# Reading a nanobody's interface with ribosomal protein uS8

The target is uS8, a protein of the bacterial small ribosomal subunit.

Target sequence: MYIDLLTKIKNAQAVGKKVLKTRFSRIDKTIADILVRQEFIESTEIKGRPSKRFIFINLRGNRDIEACEFISKPSVHQYAGYKELRSVKGGHGTLIVSTPKGIMTAVEAKREKVGGELLFKIW

The binder is a 117-residue nanobody, numbered sequentially along its chain.

Starting sequence: QVQLVESGGGLVQSGDSLRLSCTASGRISSFALMGWYRQAPGKRRELVADIFFSGSIDYADSVKGRFTISRDNTKDTVYLQMNSLKPEDTAVYYCNAWRFLGNQNYWGKGTQVTVSS

Predicted starting complex, target first:
């Protein structure tokens, strides 16, 4: 569950860790790659045997995670069209959206003219 | 509903090369991950190569340096270039696509690759 991943990264950055090791999952790797593109972390690497893989996260991003606001939950899913993504919360922070064209920021989704499920906001 | 169609399998000799193709009925940009798996008779299906939407790639150790995964979003196709083939590579090769939302996996019907010694 990527909520745990975001919490781990935030906590590790707060105490000045340089590397975080976490169990591999497709979901966590996908979210981590977005965080790299958004510069919250530096890079990721998959290591380990095929049956027991890990993600190694280099935490030296240009931006530390200050807070996360989780929007969609397993029992409650929130969706928005691309026109509704204009400026959620006045543009502070980064909103992550799952769209038919992939997982991206709200800014990117608006550029691509796609809506989707609102996952989380991070700043 | 997504359909994945593999092609490019066949019978080759040890040391030869093959290129597998997997064409999706929809946009592959909608998938967070696409990849290749293989299953030899009597064995479990195993990962060969994954390519994430980000461009990150993960290979099974047994194929590193010999196989290359790539994708062409304009053709909605994922490729597996298989060089220096060995008899141990003999298997049915399956295309996999994974959608983040709903944790949905899609599988092709597979294409046979047979490598003779």
């Amino acid at each position: 569950m990527y909520i745990d991943l975001l919490t781990k990264i935030k906590n590790a950055q707060a105490v000045g860790k340089k590397v975080l090791k976490t169990r591999f999952s497709r979901i966590d790797k996908t979210i981590a790659d977005i965080l790299v593109r958004q510069e919250f972390i530096e890079s990721t690497e998959i290591k380990g045997r095929p049956s027991k893989r890990f993600i190694f996260i280099n935490l030296r991003g240009n931006r530390d995670i200050e807070a996360c606001e989780f929007i969609s939950k397993p029992s409650v899913h929130q969706y928005a069209g691309y026109k509704e993504l204009r400026s959620v919360k006045g543009g502070h922070g980064t909103l992550i959206v799952s769209t038919p064209k992939g997982i991206m920021t709200a800014v990117e989704a608006k550029r691509e003219k796609v809506g989707g499920e609102l996952l989380f906001k991070i700043w | 509903q997504v359909q994945l169609v593999e092609s490019g399998g066949g019978l080759v000799q040890s040391g030869d090369s093959l290129r597998l193709s997997c064409t999706a009925s929809g946009r592959i940009s909608s998938f967070a991950l696409m990849g290749w798996y293989r299953q030899a008779p009597g064995k479990r299906r195993e990962l060969v190569a994954d390519i994430f939407f980000s461009g990150s790639i993960d290979y099974a150790d047994s194929v590193k340096g010999r196989f290359t995964i790539s994708r062409d979003n304009t053709k909605d196709t994922v490729y597996l270039q298989m060089n220096s083939l060995k008899p141990e590579d003999t298997a049915v090769y399956y295309c996999n696509a994974w959608r983040f939302l709903g944790n949905q996996n899609y599988w092709g019907k597979g294409t046979q690759v047979t490598v003779s010694s």

The site spans a target helix carrying R26, I27, K29, T30 and D33, nearby strand residues including I46, R53, I103 and L119, and the loop from T99 to G102. Nothing here is measured in a lab: every structure and every outcome is a computed prediction. Each mutant is a binder made from, and compared with, the best design so far.

## 1. S56A and F100W

What is the predicted effect of S56A with F100W on binding? Strongly negative.

In the starting binder, S56 in CDR2 hydrogen-bonds to target K29, and F100 in CDR3 nestles among target Y2, I27, T30, I31, I103 and L119. The mutant cannot be placed reliably. Alanine lacks the hydroxyl and tryptophan may crowd the pocket, so either could be responsible.

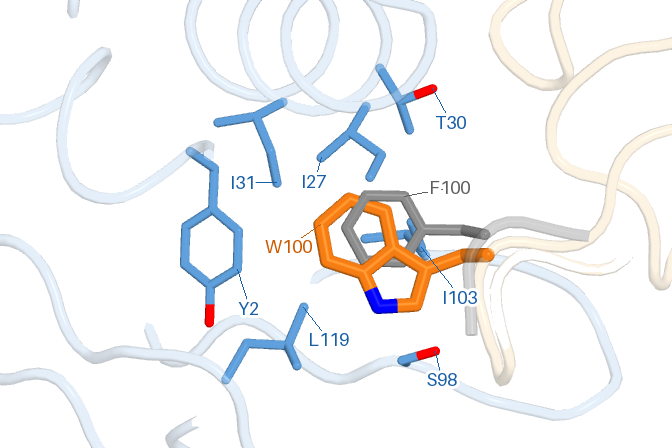
F100W near target I27, I103 and L119, with the old side chain gray, the new one orange and target residues blue. Only one of the repeated predictions is pictured each time, with dashes for its possible hydrogen bonds; only those that persist from model to model count as bonds in the text.

## 2. D58P and F100P

Are D58P and F100P expected to strengthen or weaken the complex? They weaken it greatly.

Binder D58, in CDR2, rests against target I46 and forms a salt bridge with target R53. The mutations remove that charge and the pocket-filling ring, and no dependable binding mode emerges. Proline also restricts the backbone, possibly distorting both loops.

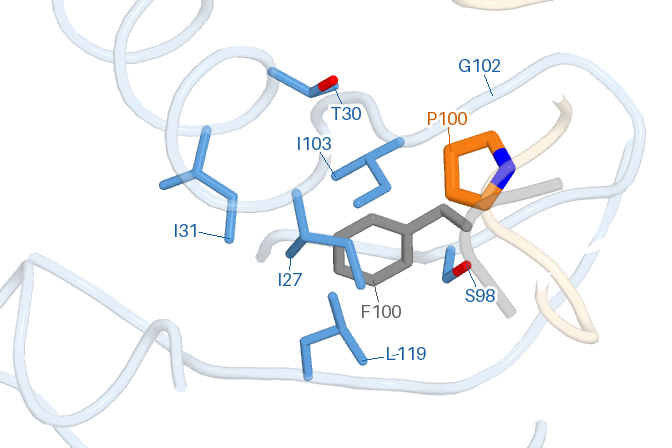
F100P with target I27, T30, I103 and L119.

## 3. D50E

Imagine a mutant differing only by D50E: how would its predicted affinity compare? It is higher.

Binder D50, in CDR2, has no lasting contact with the target, whereas E50 forms a salt bridge with target R53. One extra methylene probably brings the same negative charge within reach of the arginine. D50E is carried forward.

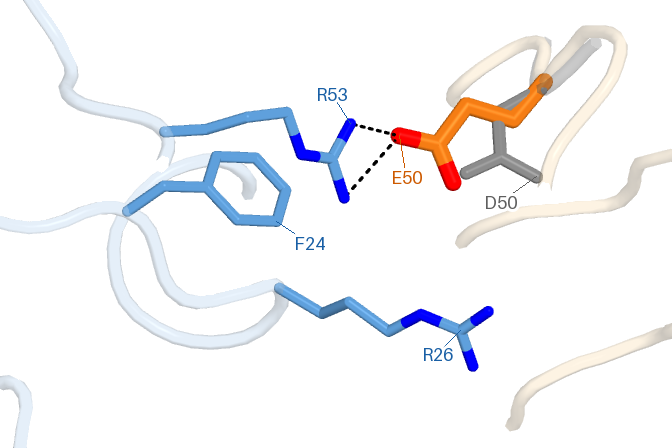
D50E with target F24, R26 and R53.

## 4. A32G and F52I

Is modelled binding worse or better with A32G and F52I? Much worse.

Binder A32, in CDR1, only grazes target T30, while binder F52, in CDR2, lies against target F24 and K29. The mutant finds no convincing position. Isoleucine may be a poor substitute for a flat ring beside those side chains, though glycine could also loosen CDR1.

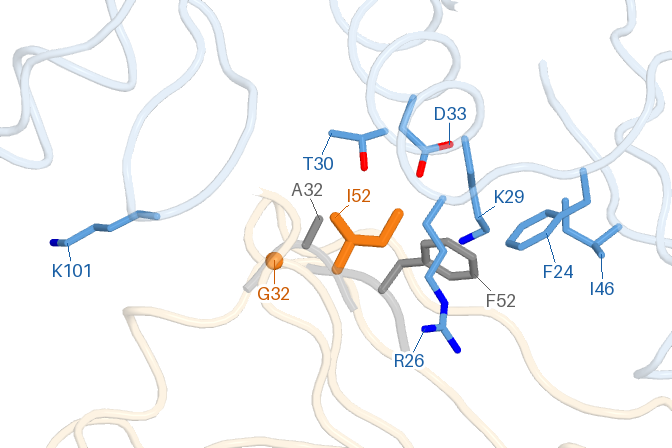
F52I and A32G with target F24, K29 and T30.

## 5. A32D and F52Y

Is the A32D, F52Y mutant predicted to outperform the best design so far? Yes, it is.

Binder D32 now presses against target T30 and G102 and hydrogen-bonds to the backbone of target I103. Y52 keeps the ring contacts with target F24 and K29. Binder S30 and R99 gain hydrogen bonds to the target backbone at G102 and P100, respectively, while binder F100 loses target Y2, T30 and I31.

Better anchoring along the target's loop is a plausible explanation, although neither mutation is tested alone. Both are kept.

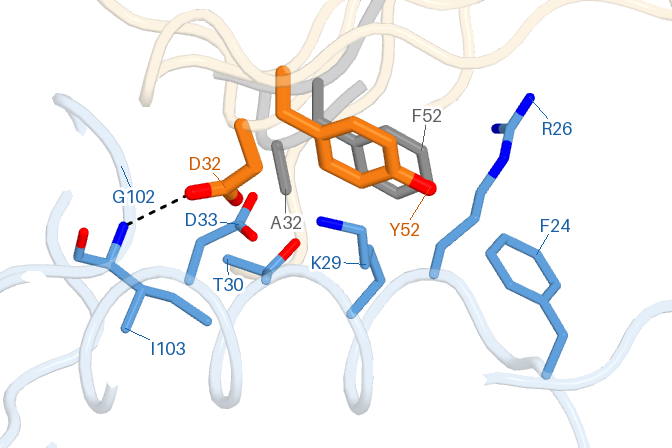
F52Y and A32D with target F24, K29, T30, G102 and I103.

## 6. L33F

Does L33F improve predicted binding? No, it makes it far worse.

Leucine and phenylalanine at this CDR1 position both lean on target R26. Elsewhere, binder F100 gains contact with target S98, and binder N105 a hydrogen bond to R26. However, binder E50 loses a salt bridge it has been making with R26, and binder S30 and R99 lose their bonds to the target's loop. In this setting, the larger ring may nudge the binder away from those anchors.

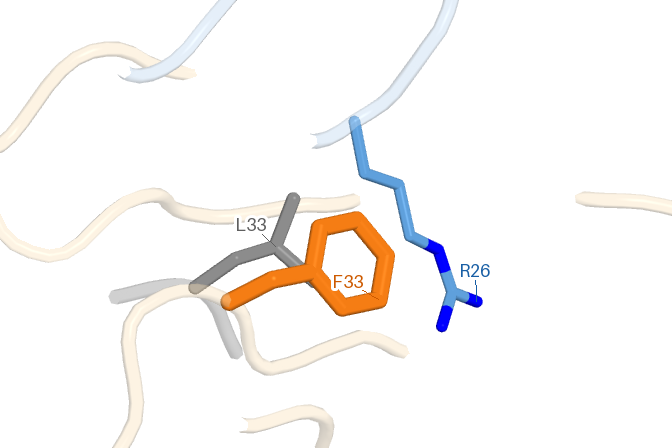
L33F beside target R26.

## 7. L33S, E50I and R99Y

What effect are L33S, E50I and R99Y predicted to have? A severely negative one.

Binder L33 covers target R26, E50 pairs with target R26 and R53, and R99 in CDR3 lies on target P100 and bonds to its backbone. The mutant has no trustworthy placement. Less packing, a missing acid and a lost arginine could each contribute.

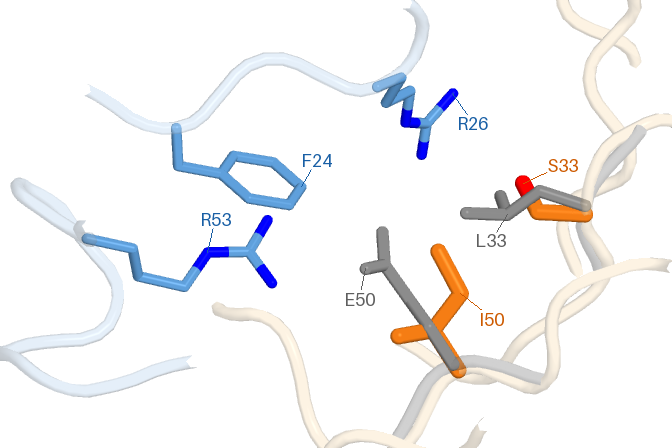
E50I and L33S, laid onto the earlier design's pose, with target F24, R26 and R53.

## 8. D32S and Y52H

Do D32S and Y52H strengthen or weaken the modelled complex? They weaken it sharply.

No reliable arrangement is found. Serine may be too short to replace binder D32's bond to the backbone of target I103. Histidine, smaller than tyrosine, may cover target F24 and K29 less well.

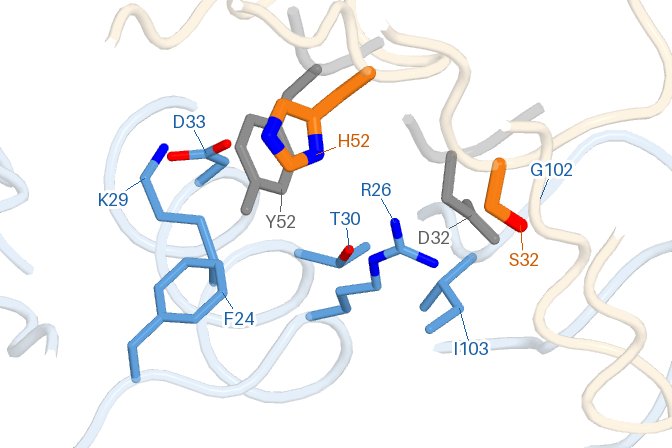
Y52H and D32S with target F24, K29, G102 and I103.

## 9. Y52R and F100I

How would predicted affinity compare with Y52R and F100I in place? It would be far lower.

Binder Y52 contacts target F24 and K29, and binder F100 now contacts target M1, I27, I103 and L119. Without these rings, the binder's position is uncertain. Arginine would put a positive charge near K29, and isoleucine may underfill the hydrophobic pocket.

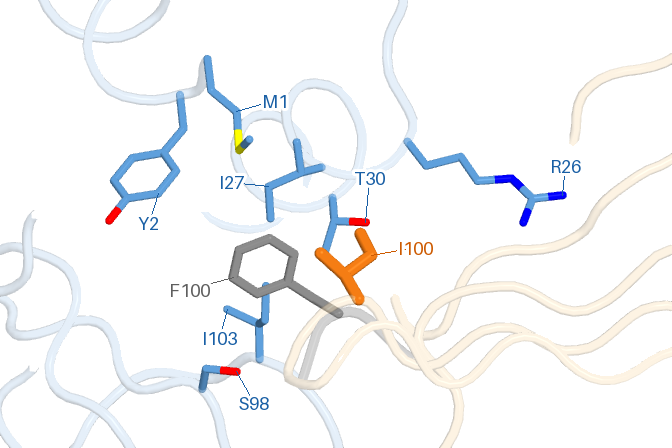
F100I, laid onto the earlier design's pose, with target M1, I27 and I103.

## 10. D32S and N103D

With D32S and N103D, is binding expected to be worse or better? Far worse.

Again no credible complex forms. Binder N103, in CDR3, has no persistent target contact, so suspicion falls on losing D32's hold on target T30, G102 and I103. That fits mutant 8, although the new charge in CDR3 could also matter.

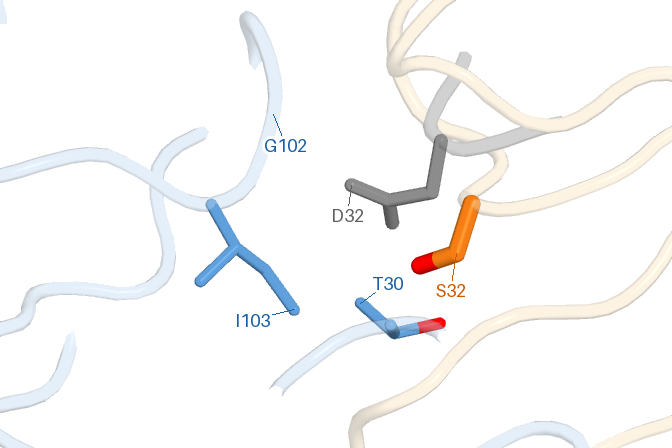
D32S with target T30, G102 and I103.

## 11. R99Y and F100Y

Does the R99Y, F100Y mutant beat the best design so far in the prediction? No, it falls far short.

The binder cannot be positioned with confidence. R99Y removes the arginine that bonds to target P100's backbone, while F100Y brings a hydroxyl toward target I27, I103 and L119. Burying a polar group among such greasy side chains may be costly, but the two effects cannot be separated.

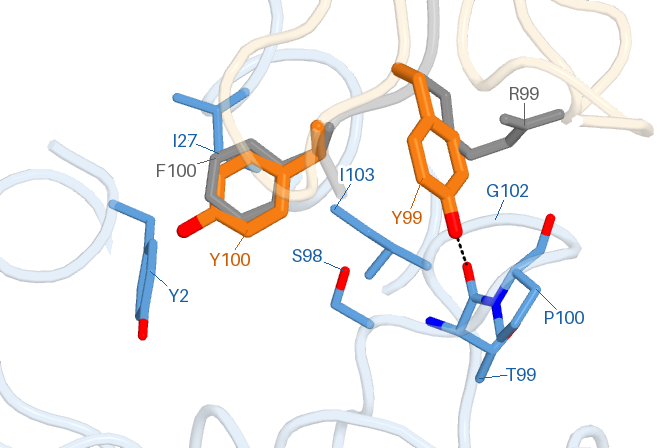
F100Y and R99Y with target I27, P100 and I103.

## 12. L33F and F53K

Do L33F and F53K together improve predicted binding? Yes.

Binder F53, in CDR2, makes no consistent contact, but K53 hydrogen-bonds to the backbone of target K101 and lies against target G102. Binder F33 still leans on target R26, and E50 again loses its salt bridge to that arginine.

This design differs from mutant 6 only by F53K, so the lysine accounts for the reversal, probably by securing the target's loop. Whether F33 adds anything is unknown. Both mutations are carried forward.

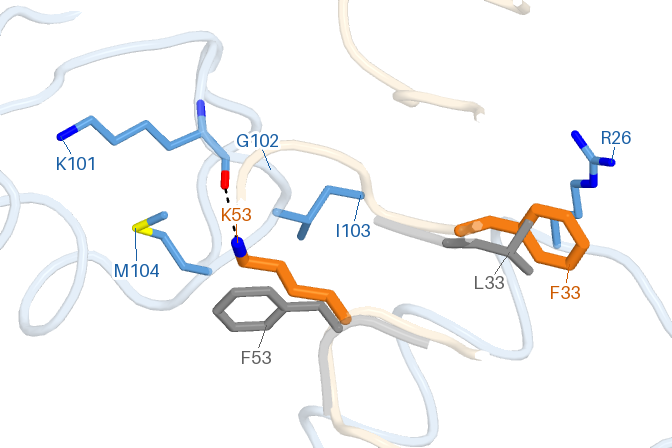
F53K and L33F with target R26, K101 and G102.

## 13. Y52I, D58N and F100L

What is the computed effect of Y52I, D58N and F100L on binding? Very negative.

The mutant yields no dependable pose. It gives up the ring against target F24 and K29, the acid paired with target R53, and the ring among target I27, I103 and L119. Branched hydrophobic side chains may not match the shape of those rings, though no single cause is isolated.

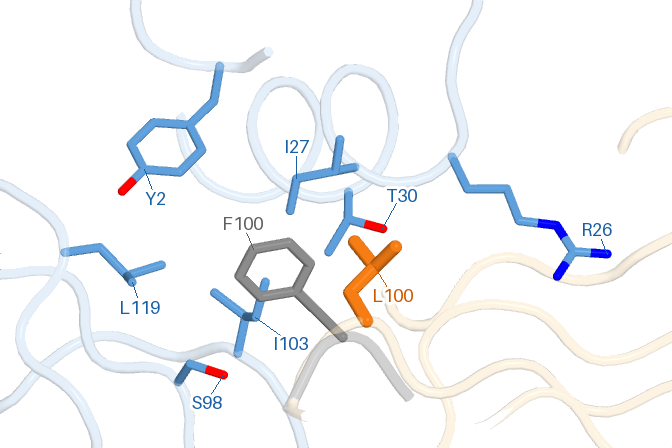
F100L, laid onto the earlier design's pose, with target I27, I103 and L119.

## 14. S30Y, S54H and D58N

Are S30Y, S54H and D58N predicted to strengthen or weaken the complex? They strengthen it.

Binder S54, in CDR2, contacts and hydrogen-bonds to target D33. H54 instead reaches target I34, R37 and M104, with hydrogen bonds to R37 and the backbone of target I103. Binder S56 picks up the bond to D33.

Binder Y30, in CDR1, stays against target K101 but loses the backbone bond to G102. Binder N58 keeps target I46 but loses the salt bridge to R53. Histidine's ability to both pack and hydrogen-bond is the likeliest source of the gain, though it is not tested alone. All three mutations are kept.

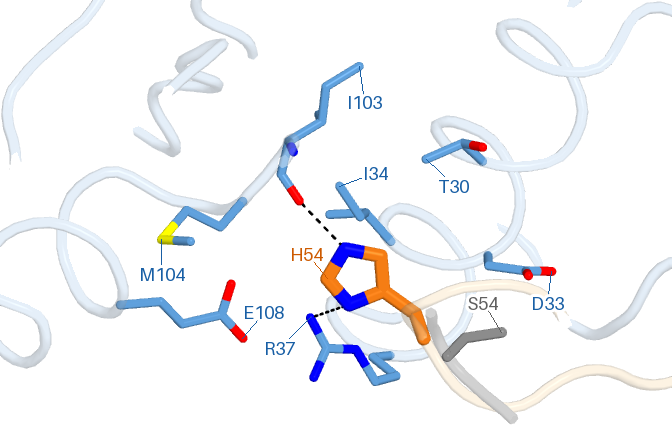
S54H with target D33, I34, R37, I103 and M104.

## 15. S56N and F100G

How does expected affinity compare for a mutant carrying S56N and F100G? It is much lower.

Binder S56 bonds to target K29 and D33, and F100 touches target M1, I27, S98, I103 and L119. Neither replacement holds a steady contact. The binder shifts: its Y52 gains target I46, but its D32, K53 and H54 each lose a contact. An emptied pocket and missing hydrogen bonds probably both loosen the fit.

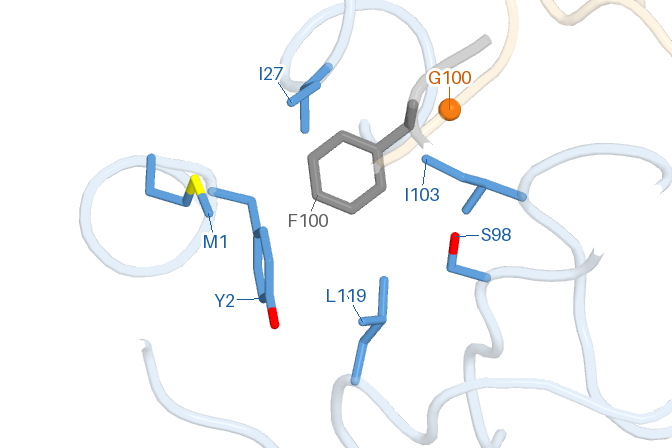
F100G with target M1, I27, S98, I103 and L119.

## 16. Y30M, F33Y and L101Y

Is predicted binding worse or better with Y30M, F33Y and L101Y? Neither; it is about the same.

Binder M30 only brushes the target's loop, where Y30 rests on K101. Binder Y33 retains target R26. In CDR3, Y101 adds target T99 to leucine's contact with P100, and binder Y52 gains target I46. These positions may be tolerant, or gains and losses may cancel. The mutations are not kept.

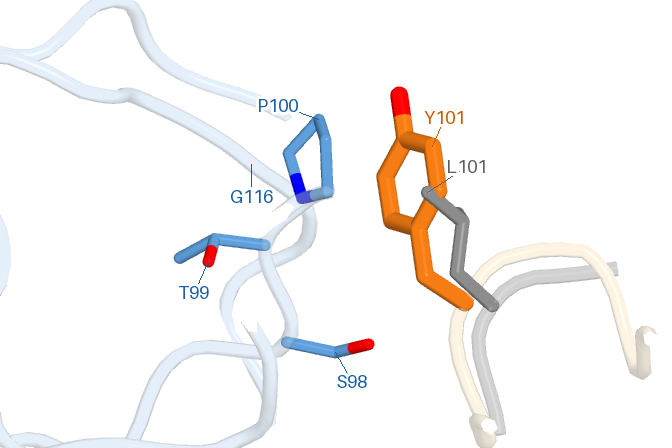
L101Y with target S98, T99 and P100.

## 17. F100T and L101T

Is the F100T, L101T mutant expected to outperform the best design so far? No, it does far worse.

Two small, polar threonines replace the ring in the target's I27, I103 and L119 pocket and the leucine on target P100. No reliable complex is predicted, plausibly because CDR3 has lost so much hydrophobic surface.

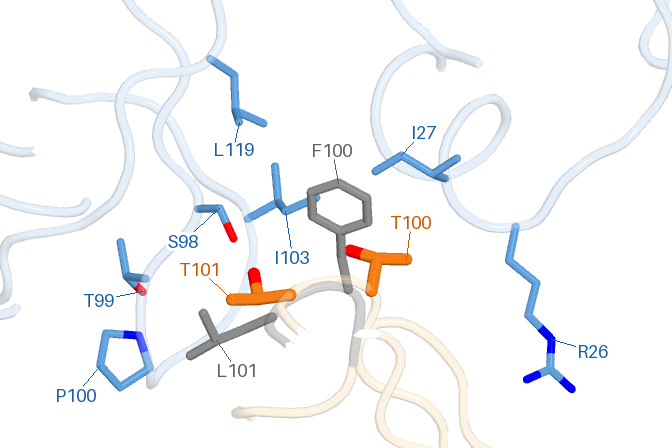
F100T and L101T, laid onto the earlier design's pose, with target I27, P100, I103 and L119.

## 18. S29T and S56D

Do S29T and S56D improve modelled binding? No, they make it much worse.

Binder position 29, in CDR1, skims target K101 with either residue. At binder position 56, hydrogen bonds to target K29 and D33 give way to an acid close to the negatively charged D33. Binder F100 regains target Y2, T30 and I31, but binder D32 and K53 lose contacts. Charge repulsion is the likeliest explanation.

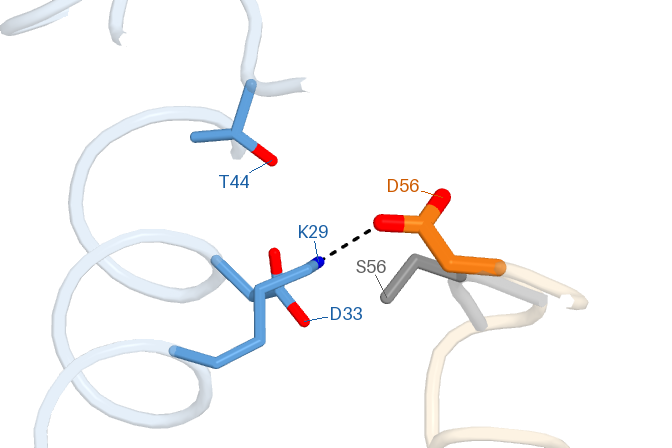
S56D with target K29, D33 and T44.

## What this target wants

The best design overall is mutant 14, carrying S30Y, A32D, L33F, D50E, F52Y, F53K, S54H and D58N. Its modelled interface is confident, and its predicted binding is far better than the starting design's.

Final sequence: QVQLVESGGGLVQSGDSLRLSCTASGRISYFDFMGWYRQAPGKRRELVAEIYKHGSINYADSVKGRFTISRDNTKDTVYLQMNSLKPEDTAVYYCNAWRFLGNQNYWGKGTQVTVSS

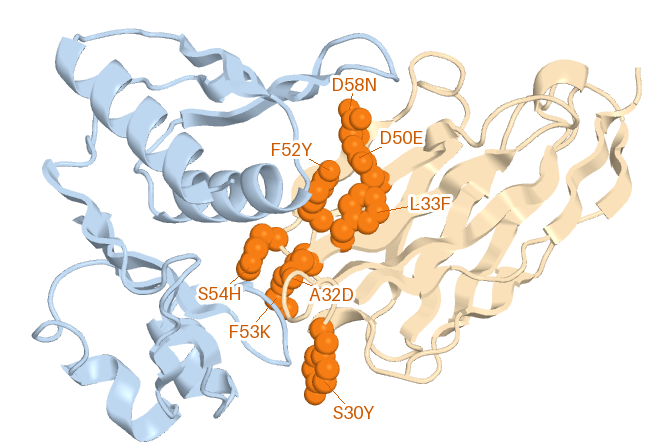
The whole final complex, with the target pale blue, the binder pale orange and side chains that differ from the start as orange spheres.

The predictions favor phenylalanine at binder position 100, among target I27, I103 and L119, and phenylalanine or tyrosine at 52, against target F24 and K29. Every mutant with another residue at either position fares far worse, though each carries additional mutations. Target R26 is surrounded by binder F33 and W98, with hydrogen bonds from binder Y37 and N96.

They also favor polar side chains that reach the target's backbone from P100 to I103: binder D32, K53, H54 and R99, with H54 also engaging target R37. Glutamate at binder 50 supplies the reach to pair with target R53, and a small, neutral serine at 56 suits the spot between target K29 and D33. Binder positions 30, 58 and 101 appear more accommodating.

The predictions argue against an acid beside target D33, shortening binder D32, replacing R99 with tyrosine, or enlarging L33 to phenylalanine without the accompanying K53.